# A minibinder on the surface of shikimate kinase

The binder covers a broad surface of shikimate kinase from Mycobacteriales, where target helices and loops present a mixture of hydrophobic side chains, charges and exposed backbone. It has 66 residues in three helices, with helix 1 making most of the starting contacts. None of these binders has been made or tested, so every structure and binding effect is a prediction.

Target sequence: MTGEAGGRSDSLPGVRPRVVLIGPPGAGKSTIGRRVAKALGVELYDTDAAIEERTGRTIPDIFAVDGEAAFREIEEQVVVESLHSQSGVVSLGGGAVLSPRTRAALQGHTVVYLELGVGEGLRRTGALNANTSRPLLTGVDPKAKYRELMRIRRPLYREAASIRVRTDGRSPSRVVAAVLDRLGAPREPAETRPERPRRTGARRRSRRGAGRSASPRSGTPPPGAMPAPDQPTTPSGRPAPRSQEPT

Starting binder, the first running best: QKFDVDIAEFIFLFFSFLEKYGDNPNFKELLKKFLDSFYKYLLKYLDEKDAKEFMKAFKKAIKKFQ

Modelled complex:
């Protein structure tokens, strides 16, 4: 019988991210993740940043010197580890879903896919959209490559996601509101003030102080029984409104 | 085959780089480091002449972000 569950790999189900963000470049994972984390009173853990901190190297350098497979192995390890060690918002790199192990590890987690159409993604990154739509001399067309990567990855994002939130045509504020709503959390406090220019991200977020944790999300009981206990354990707690309808 | 796939991944890394660092005050310095890594990668598959030509075309294609 070895019917022994022997593995107690997740014997501590209380340590898991409040939410995991996935999606392509241009979807706003950094901006949306920061604001969602602030609204929830938790930290943002960016797995790309963690890879660079752990290795002391930039991701492009790891990729260029050691190759994609070596990078993906490090990425997979960092991502899977974060699902057992982080309790806030975890954002994944755009290629993390290529790993079957990562996709398996995401099952049962609250995973928000920030959806972005290819055309809007090219515009938001602004990288190669404008007057240089001609292919490069070696036949490499960055716009065409972006489209091909999205064709490959979009099914994987959809498979991994438990929640999908469209970002096309929406302000960051509306996307944050939609994410928080799907999480059953209070609305973001009055939107982020102009008093924080573009530099507030890395330096201020990392030390996140007490914030407004005093405005708990439990302050908005919906009609009915918001005080219903949250089911923290992995397989219970099916939230099931009549149809799981994201918008 | 492998070169085409790896180039596509580097272009995806570039878009991720823009999303993360596009508003960073040190963007130009960070971009130089990215481009140096990309060039190093190209040298695995292209001779120096072709790699330089590729990088010149790529830099021209992304010039609006500098």
């Amino acid at each position: 019988m070895t019917g022994e569950a022997g593995g107690r790999s997740d014997s501590l189900p209380g340590v898991r991210p409040r939410v995991v963000l996935i999606g392509p470049p241009g979807a706003g994972k950094s901006t949306i993740g920061r604001r969602v984390a602030k609204a929830l009173g938790v930290e943002l853990y960016d797995t790309d940043a963690a890879i660079e901190e752990r290795t002391g190297r930039t991701i492009p350098d790891i990729f260029a010197v050691d190759g994609e497979a070596a990078f993906r192995e490090i990425e997979e390890q960092v991502v899977v580890e974060s699902l057992h060690s982080q309790s806030g918002v975890v954002s994944l790199g755009g290629g993390a879903v290529l790993s079957p192990r990562t996709r398996a590890a995401l099952q049962g987690h609250t995973v928000v896919y920030l959806e972005l159409g290819v055309g809007e993604g090219l515009r938001r990154t602004g990288a190669l959209n404008a007057n240089t739509s001609r292919p490069l001399l070696t036949g490499v067309d960055p716009k065409a490559k972006y489209r091909e990567l999205m064709r490959i990855r979009r099914p994987l994002y959809r498979e991994a996601a438990s929640i999908r939130v469209r970002t096309d045509g929406r302000s960051p504020s509306r996307v944050v509101a939609a994410v928080l709503d799907r999480l059953g959390a209070p609305r973001e406090p009055a939107e982020t003030r102009p008093e924080r220019p573009r530099r507030t991200g890395a330096r201020r977020r990392s030390r996140r102080g007490a914030g407004r944790s005093a405005s708990p999300r439990s302050g908005t009981p919906p009609p009915g029984a918001m005080p219903a206990p949250d089911q923290p354990t992995t397989p219970s707690g099916r939230p099931a409104p009549r149809s799981q309808e994201p918008t | 085959q492998k070169f085409d796939v790896d180039i596509a991944e580097f272009i995806f890394l570039f878009f991720s780089f823009l999303e993360k660092y596009g508003d960073n005050p040190n963007f130009k310095e960070l971009l130089k480091k990215f481009l140096d890594s990309f060039y190093k990668y190209l040298l695995k598959y292209l001779d120096e002449k072709d790699a330089k030509e590729f990088m010149k075309a790529f830099k021209k294609a992304i010039k609006k972000f500098q």

Mutations always refer to the binder.

## Helix 1 and its flanking helices

Design 1. Is F10I + K44Y + F54H a predicted gain, loss or neutral change for binding?

Result: A large loss. Binder Phe10 normally rests against target Pro60, Phe63 and Ala64, while binder Lys44 hydrogen-bonds to the target backbone. Either could be missed, but the variant has no reliable placement to show why it suffers.

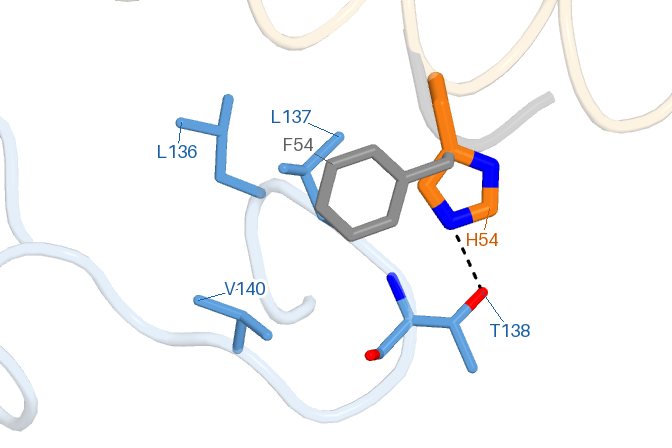
F54H near target Leu136 and Leu137, with the old side chain gray, the new one orange and target residues blue. Dashes in these pictures mark polar contacts in a single prediction; some don't hold up in repeat predictions, and the text doesn't count them.

Design 2. Do the predictions argue against D4E + E9I + F15T?

Result: No, modelled binding improves, and this becomes the running best. The longer Glu4 reaches target Val140 and forms a salt bridge with Lys145. Ile9 gives up salt bridges to target Arg72 and Arg153, but keeps touching Phe63 and removes a negative charge beside Glu68. Thr15 retains target Pro25 and Thr125 while releasing Leu128. Better charge matching may explain the gain.

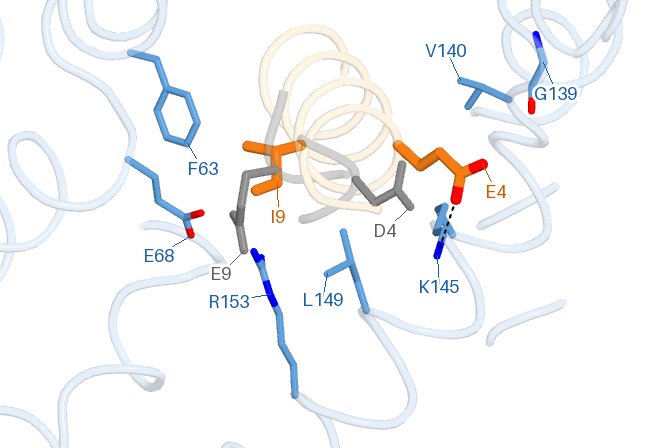
E9I and D4E with target Phe63, Glu68, Val140 and Lys145.

Design 3. Is E4D + E19Y + K40W expected to enhance affinity, reduce it or leave it unchanged?

Result: It reduces predicted affinity sharply, and the binder's position becomes uncertain. The mutations shorten the partner of target Lys145, replace a glutamate bonded to the backbone of target Gly26 and Ala27, and remove the charge paired with target Asp61. Any could contribute.

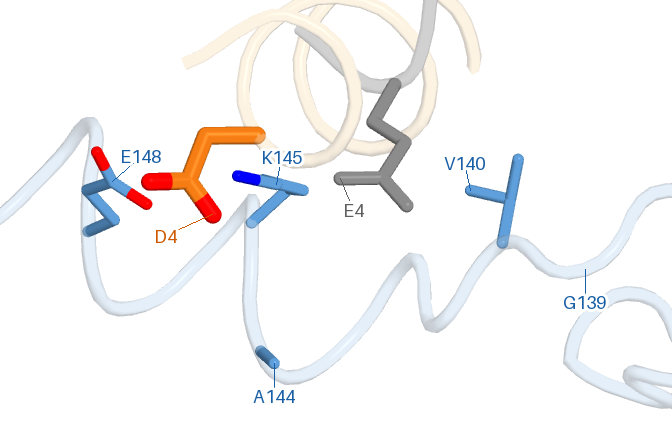
E4D, laid onto the earlier design's pose, near target Val140 and Lys145.

Design 4. Which is predicted to bind more tightly, Y21N + A57W + A61W or the running best?

Result: The running best. Asn21 loses the tyrosine's hydrogen bond to target Glu52. Trp57 meets target Pro135, Trp61 only brushes Thr125 to Ala127, and the binder shifts. The added bulk apparently buys little.

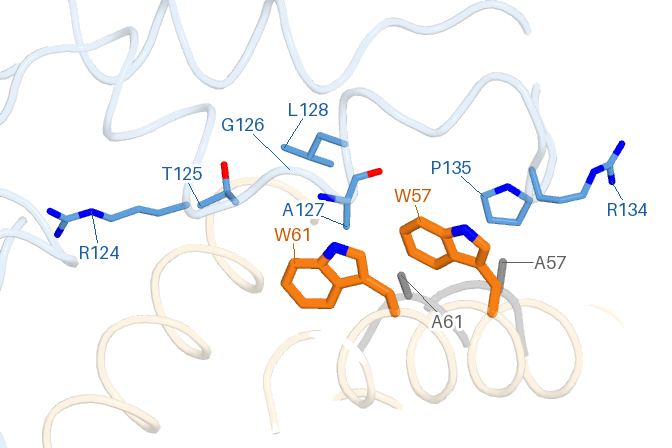
A61W and A57W near target Thr125, Ala127 and Pro135.

## The target-facing side of helix 1

Design 5. Does A8V + L13F count as a gain, a loss or neutral for modelled binding?

Result: A gain, and both mutations carry forward. Where alanine met only target Lys145, Val8 also reaches Pro142, Tyr146 and Leu149. Phe13 extends leucine's contact with target Phe63 to Ile59, Pro60 and Phe71. Both larger side chains seem to fill spare hydrophobic space.

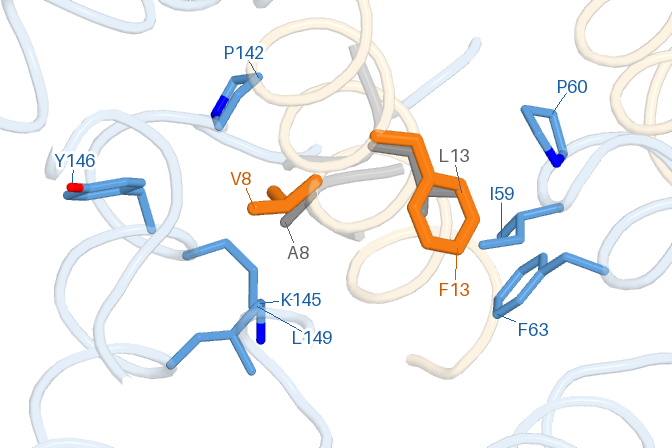
A8V and L13F with target Ile59, Phe63, Pro142 and Tyr146.

Design 6. Should F3H + S16G be avoided?

Result: Yes, predicted binding drops steeply. Both original side chains only graze the target, so their contacts explain little. Glycine may destabilize helix 1, and binder Val5 and Glu19 lose contacts along it.

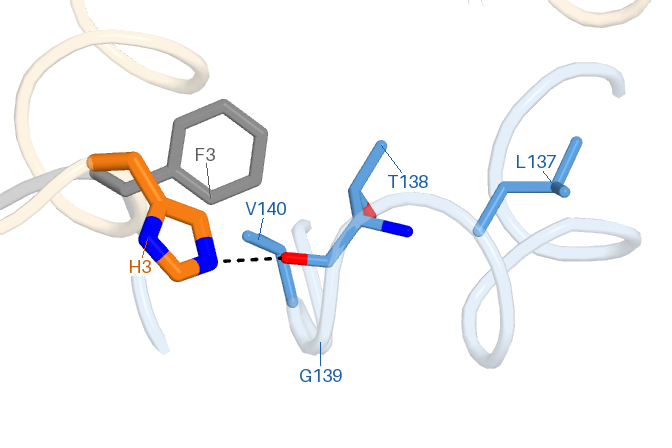
F3H beside target Leu137 and Val140.

Design 7. Is Q1Y + F10Y predicted to be affinity-enhancing, affinity-reducing or neutral?

Result: Strongly affinity-reducing. Tyr1 has no lasting target contact. Tyr10 hydrogen-bonds to the backbone of target Pro60 and Ala64 but no longer nestles against Ala64. This patch may fit plain phenylalanine better, despite the new bonds.

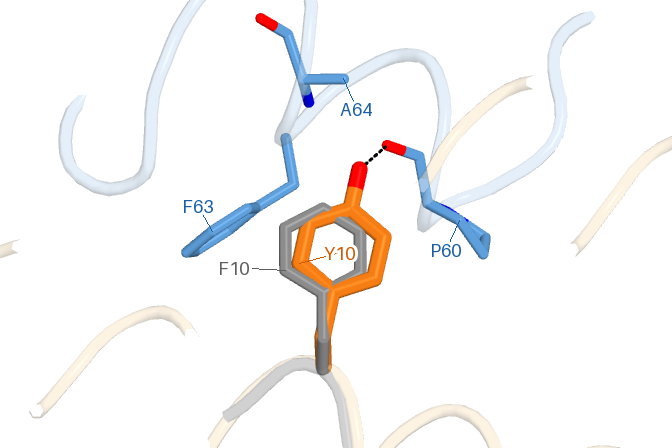
F10Y with target Pro60, Phe63 and Ala64.

Design 8. Between F10M + S16D + L30R and the running best, which should bind more tightly?

Result: The running best, by a wide predicted margin. Met10 keeps phenylalanine's partners, and Asp16 bonds to target Gly26 and Lys29, though it approaches the like-charged Asp48. The binder shifts, and its Phe13 leaves target Pro60. Arg30 stays off the target and might disturb the binder's fold.

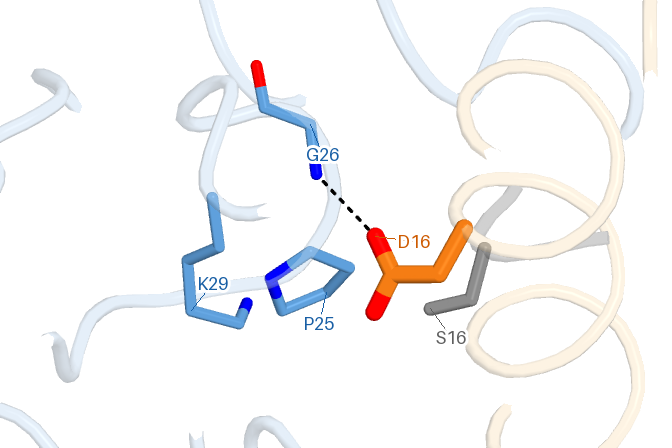
S16D with target Pro25, Gly26 and Lys29.

Design 9. Label V5H + S16D + F38L as a predicted gain, loss or neutral change.

Result: A gain, making it the running best. His5 trades valine's contact with target Leu149 for a hydrogen bond to Glu68. Binder Glu4 exchanges its salt bridge for a bond to target Asp141's backbone, and binder Glu19 now bonds to target Thr31. Leu38 is off the interface. Asp16 still lies near target Asp48, so it is tolerated here without being clearly helpful.

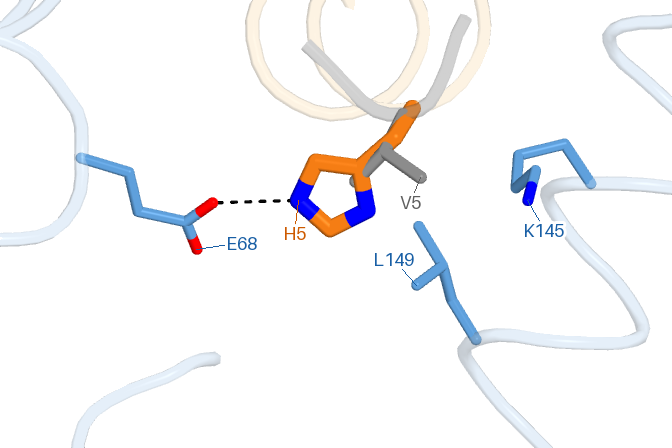
V5H with target Glu68, Lys145 and Leu149.

Design 10. Is V8R + F13I + T15D a combination to avoid?

Result: Yes, modelled binding falls heavily, with no dependable placement. Arg8 and Asp15 put charges where valine met target Pro142 and Leu149 and threonine met Pro25, while Ile13 removes the ring beside Phe63. All plausibly spoil hydrophobic packing.

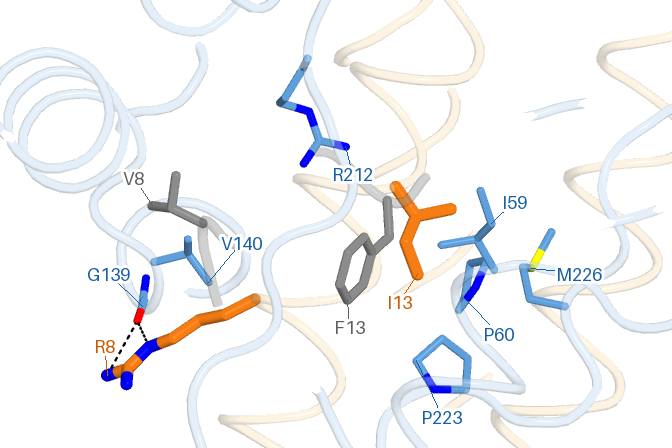
F13I and V8R near target Ile59, Pro60 and Val140.

## The rim and center of the interface

Design 11. How would you classify the expected effect of G22E + Y45H + A57D on affinity?

Result: Neutral, so the running best stays. Binder positions 22 and 45 have no persistent target contact before or after, and position 57 only skims the surface, which probably explains the tolerance.

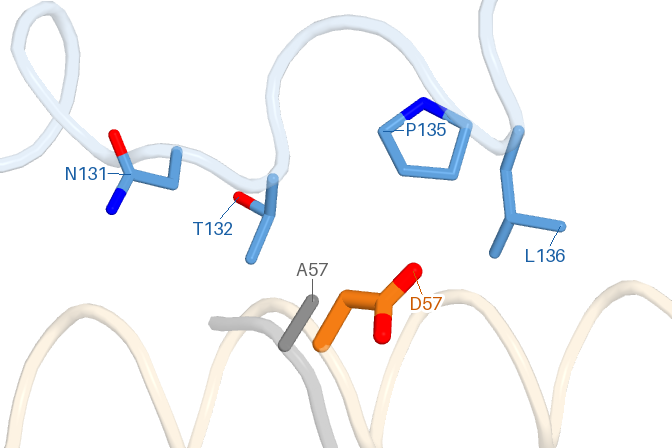
A57D near target Asn131 and Leu136.

Design 12. Does H5E + S37A + F65Y or the running best have the tighter predicted binding?

Result: Neither; they look equivalent, and nothing is carried forward. Glu5 loses the bond to target Glu68 and brings a like charge beside it. Ala37 still touches target Pro60, and Tyr65 remains peripheral. The binder shifts, and a new salt bridge from its Lys2 to target Glu68 may compensate.

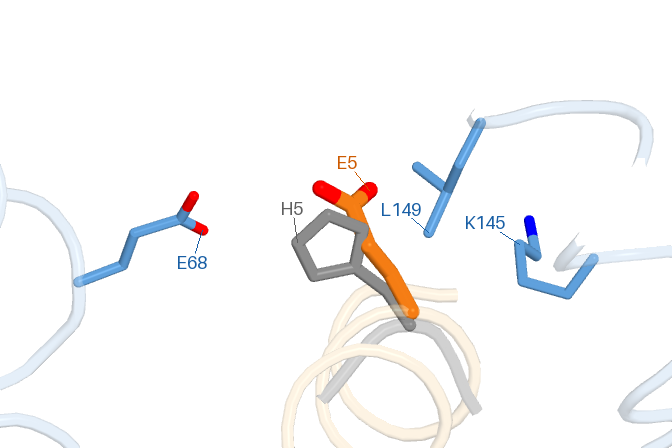
H5E with target Glu68, Lys145 and Leu149.

Design 13. Is F10M + F12A + D23A a gain, a loss or neutral for computed binding?

Result: A large loss. Binder Phe12 spans target Pro25, Tyr146, Leu149, Met150 and Arg153, whereas alanine reaches only Pro25. Met10 just grazes its patch, and position 23 stays off the target. Losing the two aromatic rings is the likely cause.

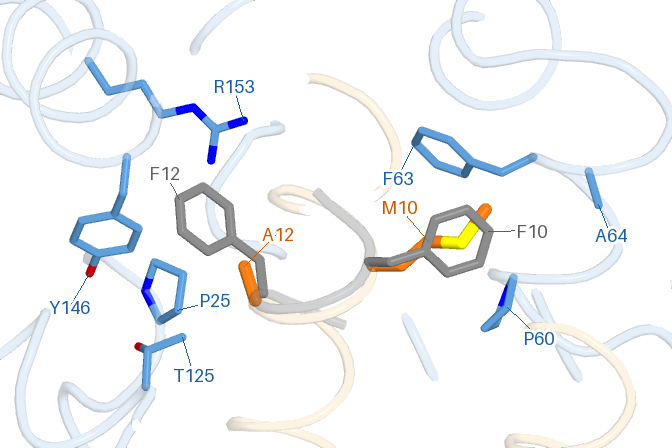
F12A and F10M with target Pro25, Pro60, Phe63 and Tyr146.

Design 14. Should a designer steer clear of H5L + V8A + K20A?

Result: Yes, predicted binding is far weaker. Leu5 loses the bond to target Glu68, Ala8 retreats to Lys145 alone, and Ala20 gives up salt bridges to Asp46 and Asp48. The binder shifts, perhaps because both ends of helix 1 lose their hold.

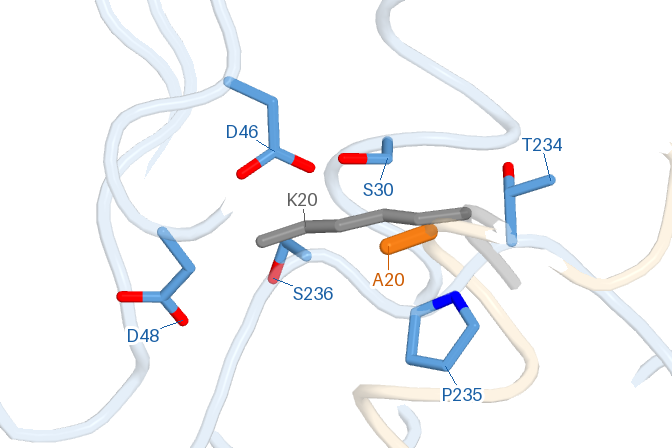
K20A near target Ser30, Asp46 and Asp48.

## The start of helix 1 and the outer contacts

Design 15. Does E4T + D6L + A57H enhance, reduce or preserve predicted affinity?

Result: It reduces it greatly. Thr4 loses glutamate's backbone bond to target Asp141, His57 meets target Arg134, and the binder shifts. Leu6 keeps target Phe63 and removes a like charge beside Glu68, but any benefit is apparently outweighed.

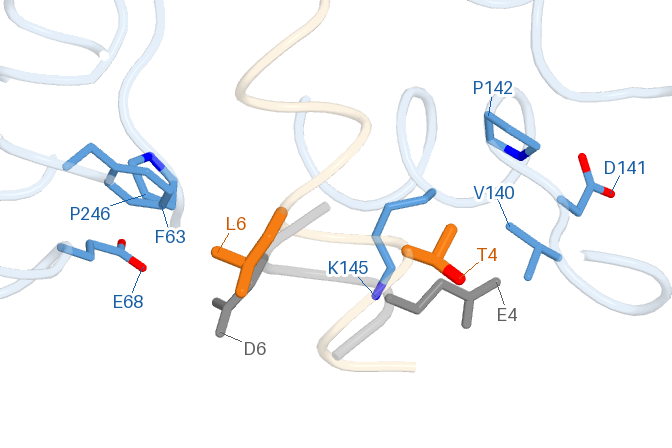
E4T and D6L with target Phe63, Glu68, Asp141 and Lys145.

Design 16. Compare H5Y + V8I + F65Y with the running best: which is modelled to bind more tightly?

Result: They are about level, and the running best is retained. Tyr5 preserves the bond to target Glu68, and Ile8 keeps valine's partners except Tyr146. Tyr65 bonds to target Asn129, while binder Glu4 loses its backbone bond. These small trades may cancel.

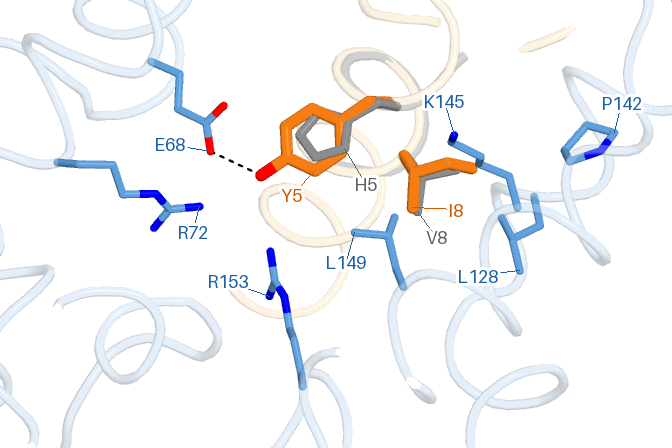
V8I and H5Y with target Glu68, Pro142 and Leu149.

Design 17. Gain, loss or neutral: what is predicted for K20R + K44M + F65H?

Result: A loss. Arg20 keeps the salt bridges to target Asp46 and Asp48, and His65 adds backbone bonds to Arg124 and Gly126. Met44, however, cannot make lysine's bonds to target Ala64 and Val65, and binder Phe13 leaves target Pro60. A looser grip there may be responsible.

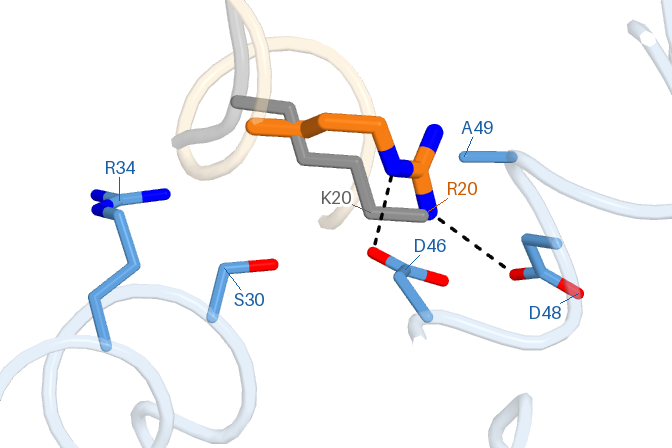
K20R with target Asp46, Asp48 and Ala49.

Design 18. Is Q1L + E4Y + F10L best avoided?

Result: Yes, expected binding drops. Leu1 stays clear of the target, and Tyr4 exchanges the backbone bond to target Asp141 for bonds to Leu137 and Thr138. Leu10 loses target Ala64 and binder Phe13 loses target Pro60, suggesting poorer hydrophobic packing.

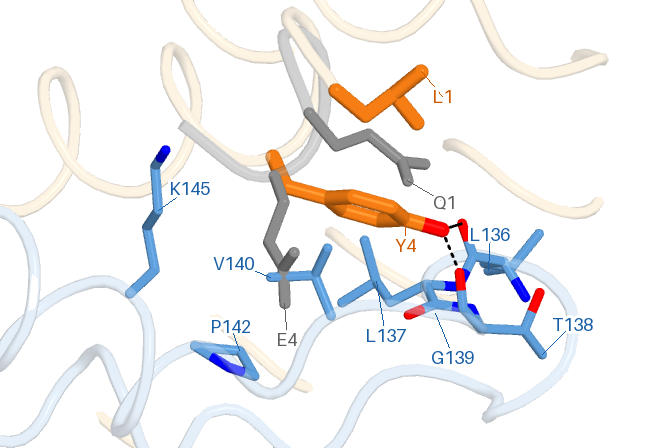
E4Y and Q1L near target Leu137, Thr138 and Val140.

## What the target wants from a binder

Design 9 is the overall best. It carries D4E + V5H + A8V + E9I + L13F + F15T + S16D + F38L and is predicted to bind far better than the start, with a confidently modelled interface.

Final binder: QKFEHDIVIFIFFFTDFLEKYGDNPNFKELLKKFLDSLYKYLLKYLDEKDAKEFMKAFKKAIKKFQ

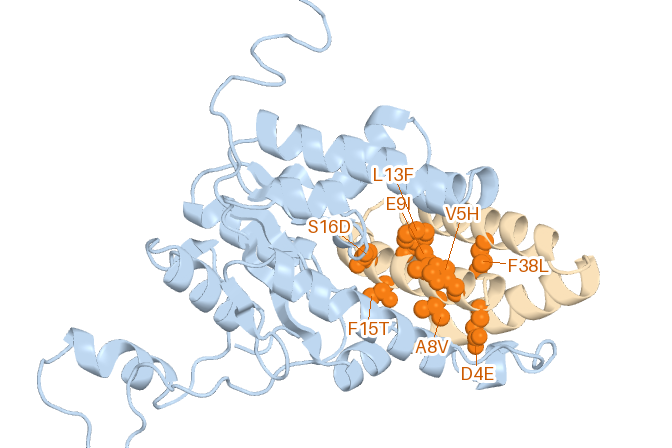
The final complex, with the target pale blue, the binder pale orange and side chains that differ from the start as orange spheres.

Because mutations come in groups, preferences at single positions are inferences. The predictions favor a hydrophobic face on helix 1, with binder Ile9, Phe10 and Phe13 around target Phe63, and binder Phe12 between target Pro25 and Tyr146. Binder position 8 suits valine or isoleucine against target Pro142 and Leu149.

Polar side chains appear to secure the edges. The predictions favor binder Glu4 near target Asp141 and Lys145, Glu19 near target Ser30 and Thr31, and a positive charge at position 20 facing target Asp46 and Asp48. On helix 2, they favor keeping binder Lys40 and Lys44 beside target Asp61 and Ala64. Binder position 5 is more permissive, accepting histidine, tyrosine or glutamate.

The predictions argue against replacing those phenylalanines, putting charge at binder positions 8 and 15, introducing glycine within helix 1, or loading helix 3 with tryptophans.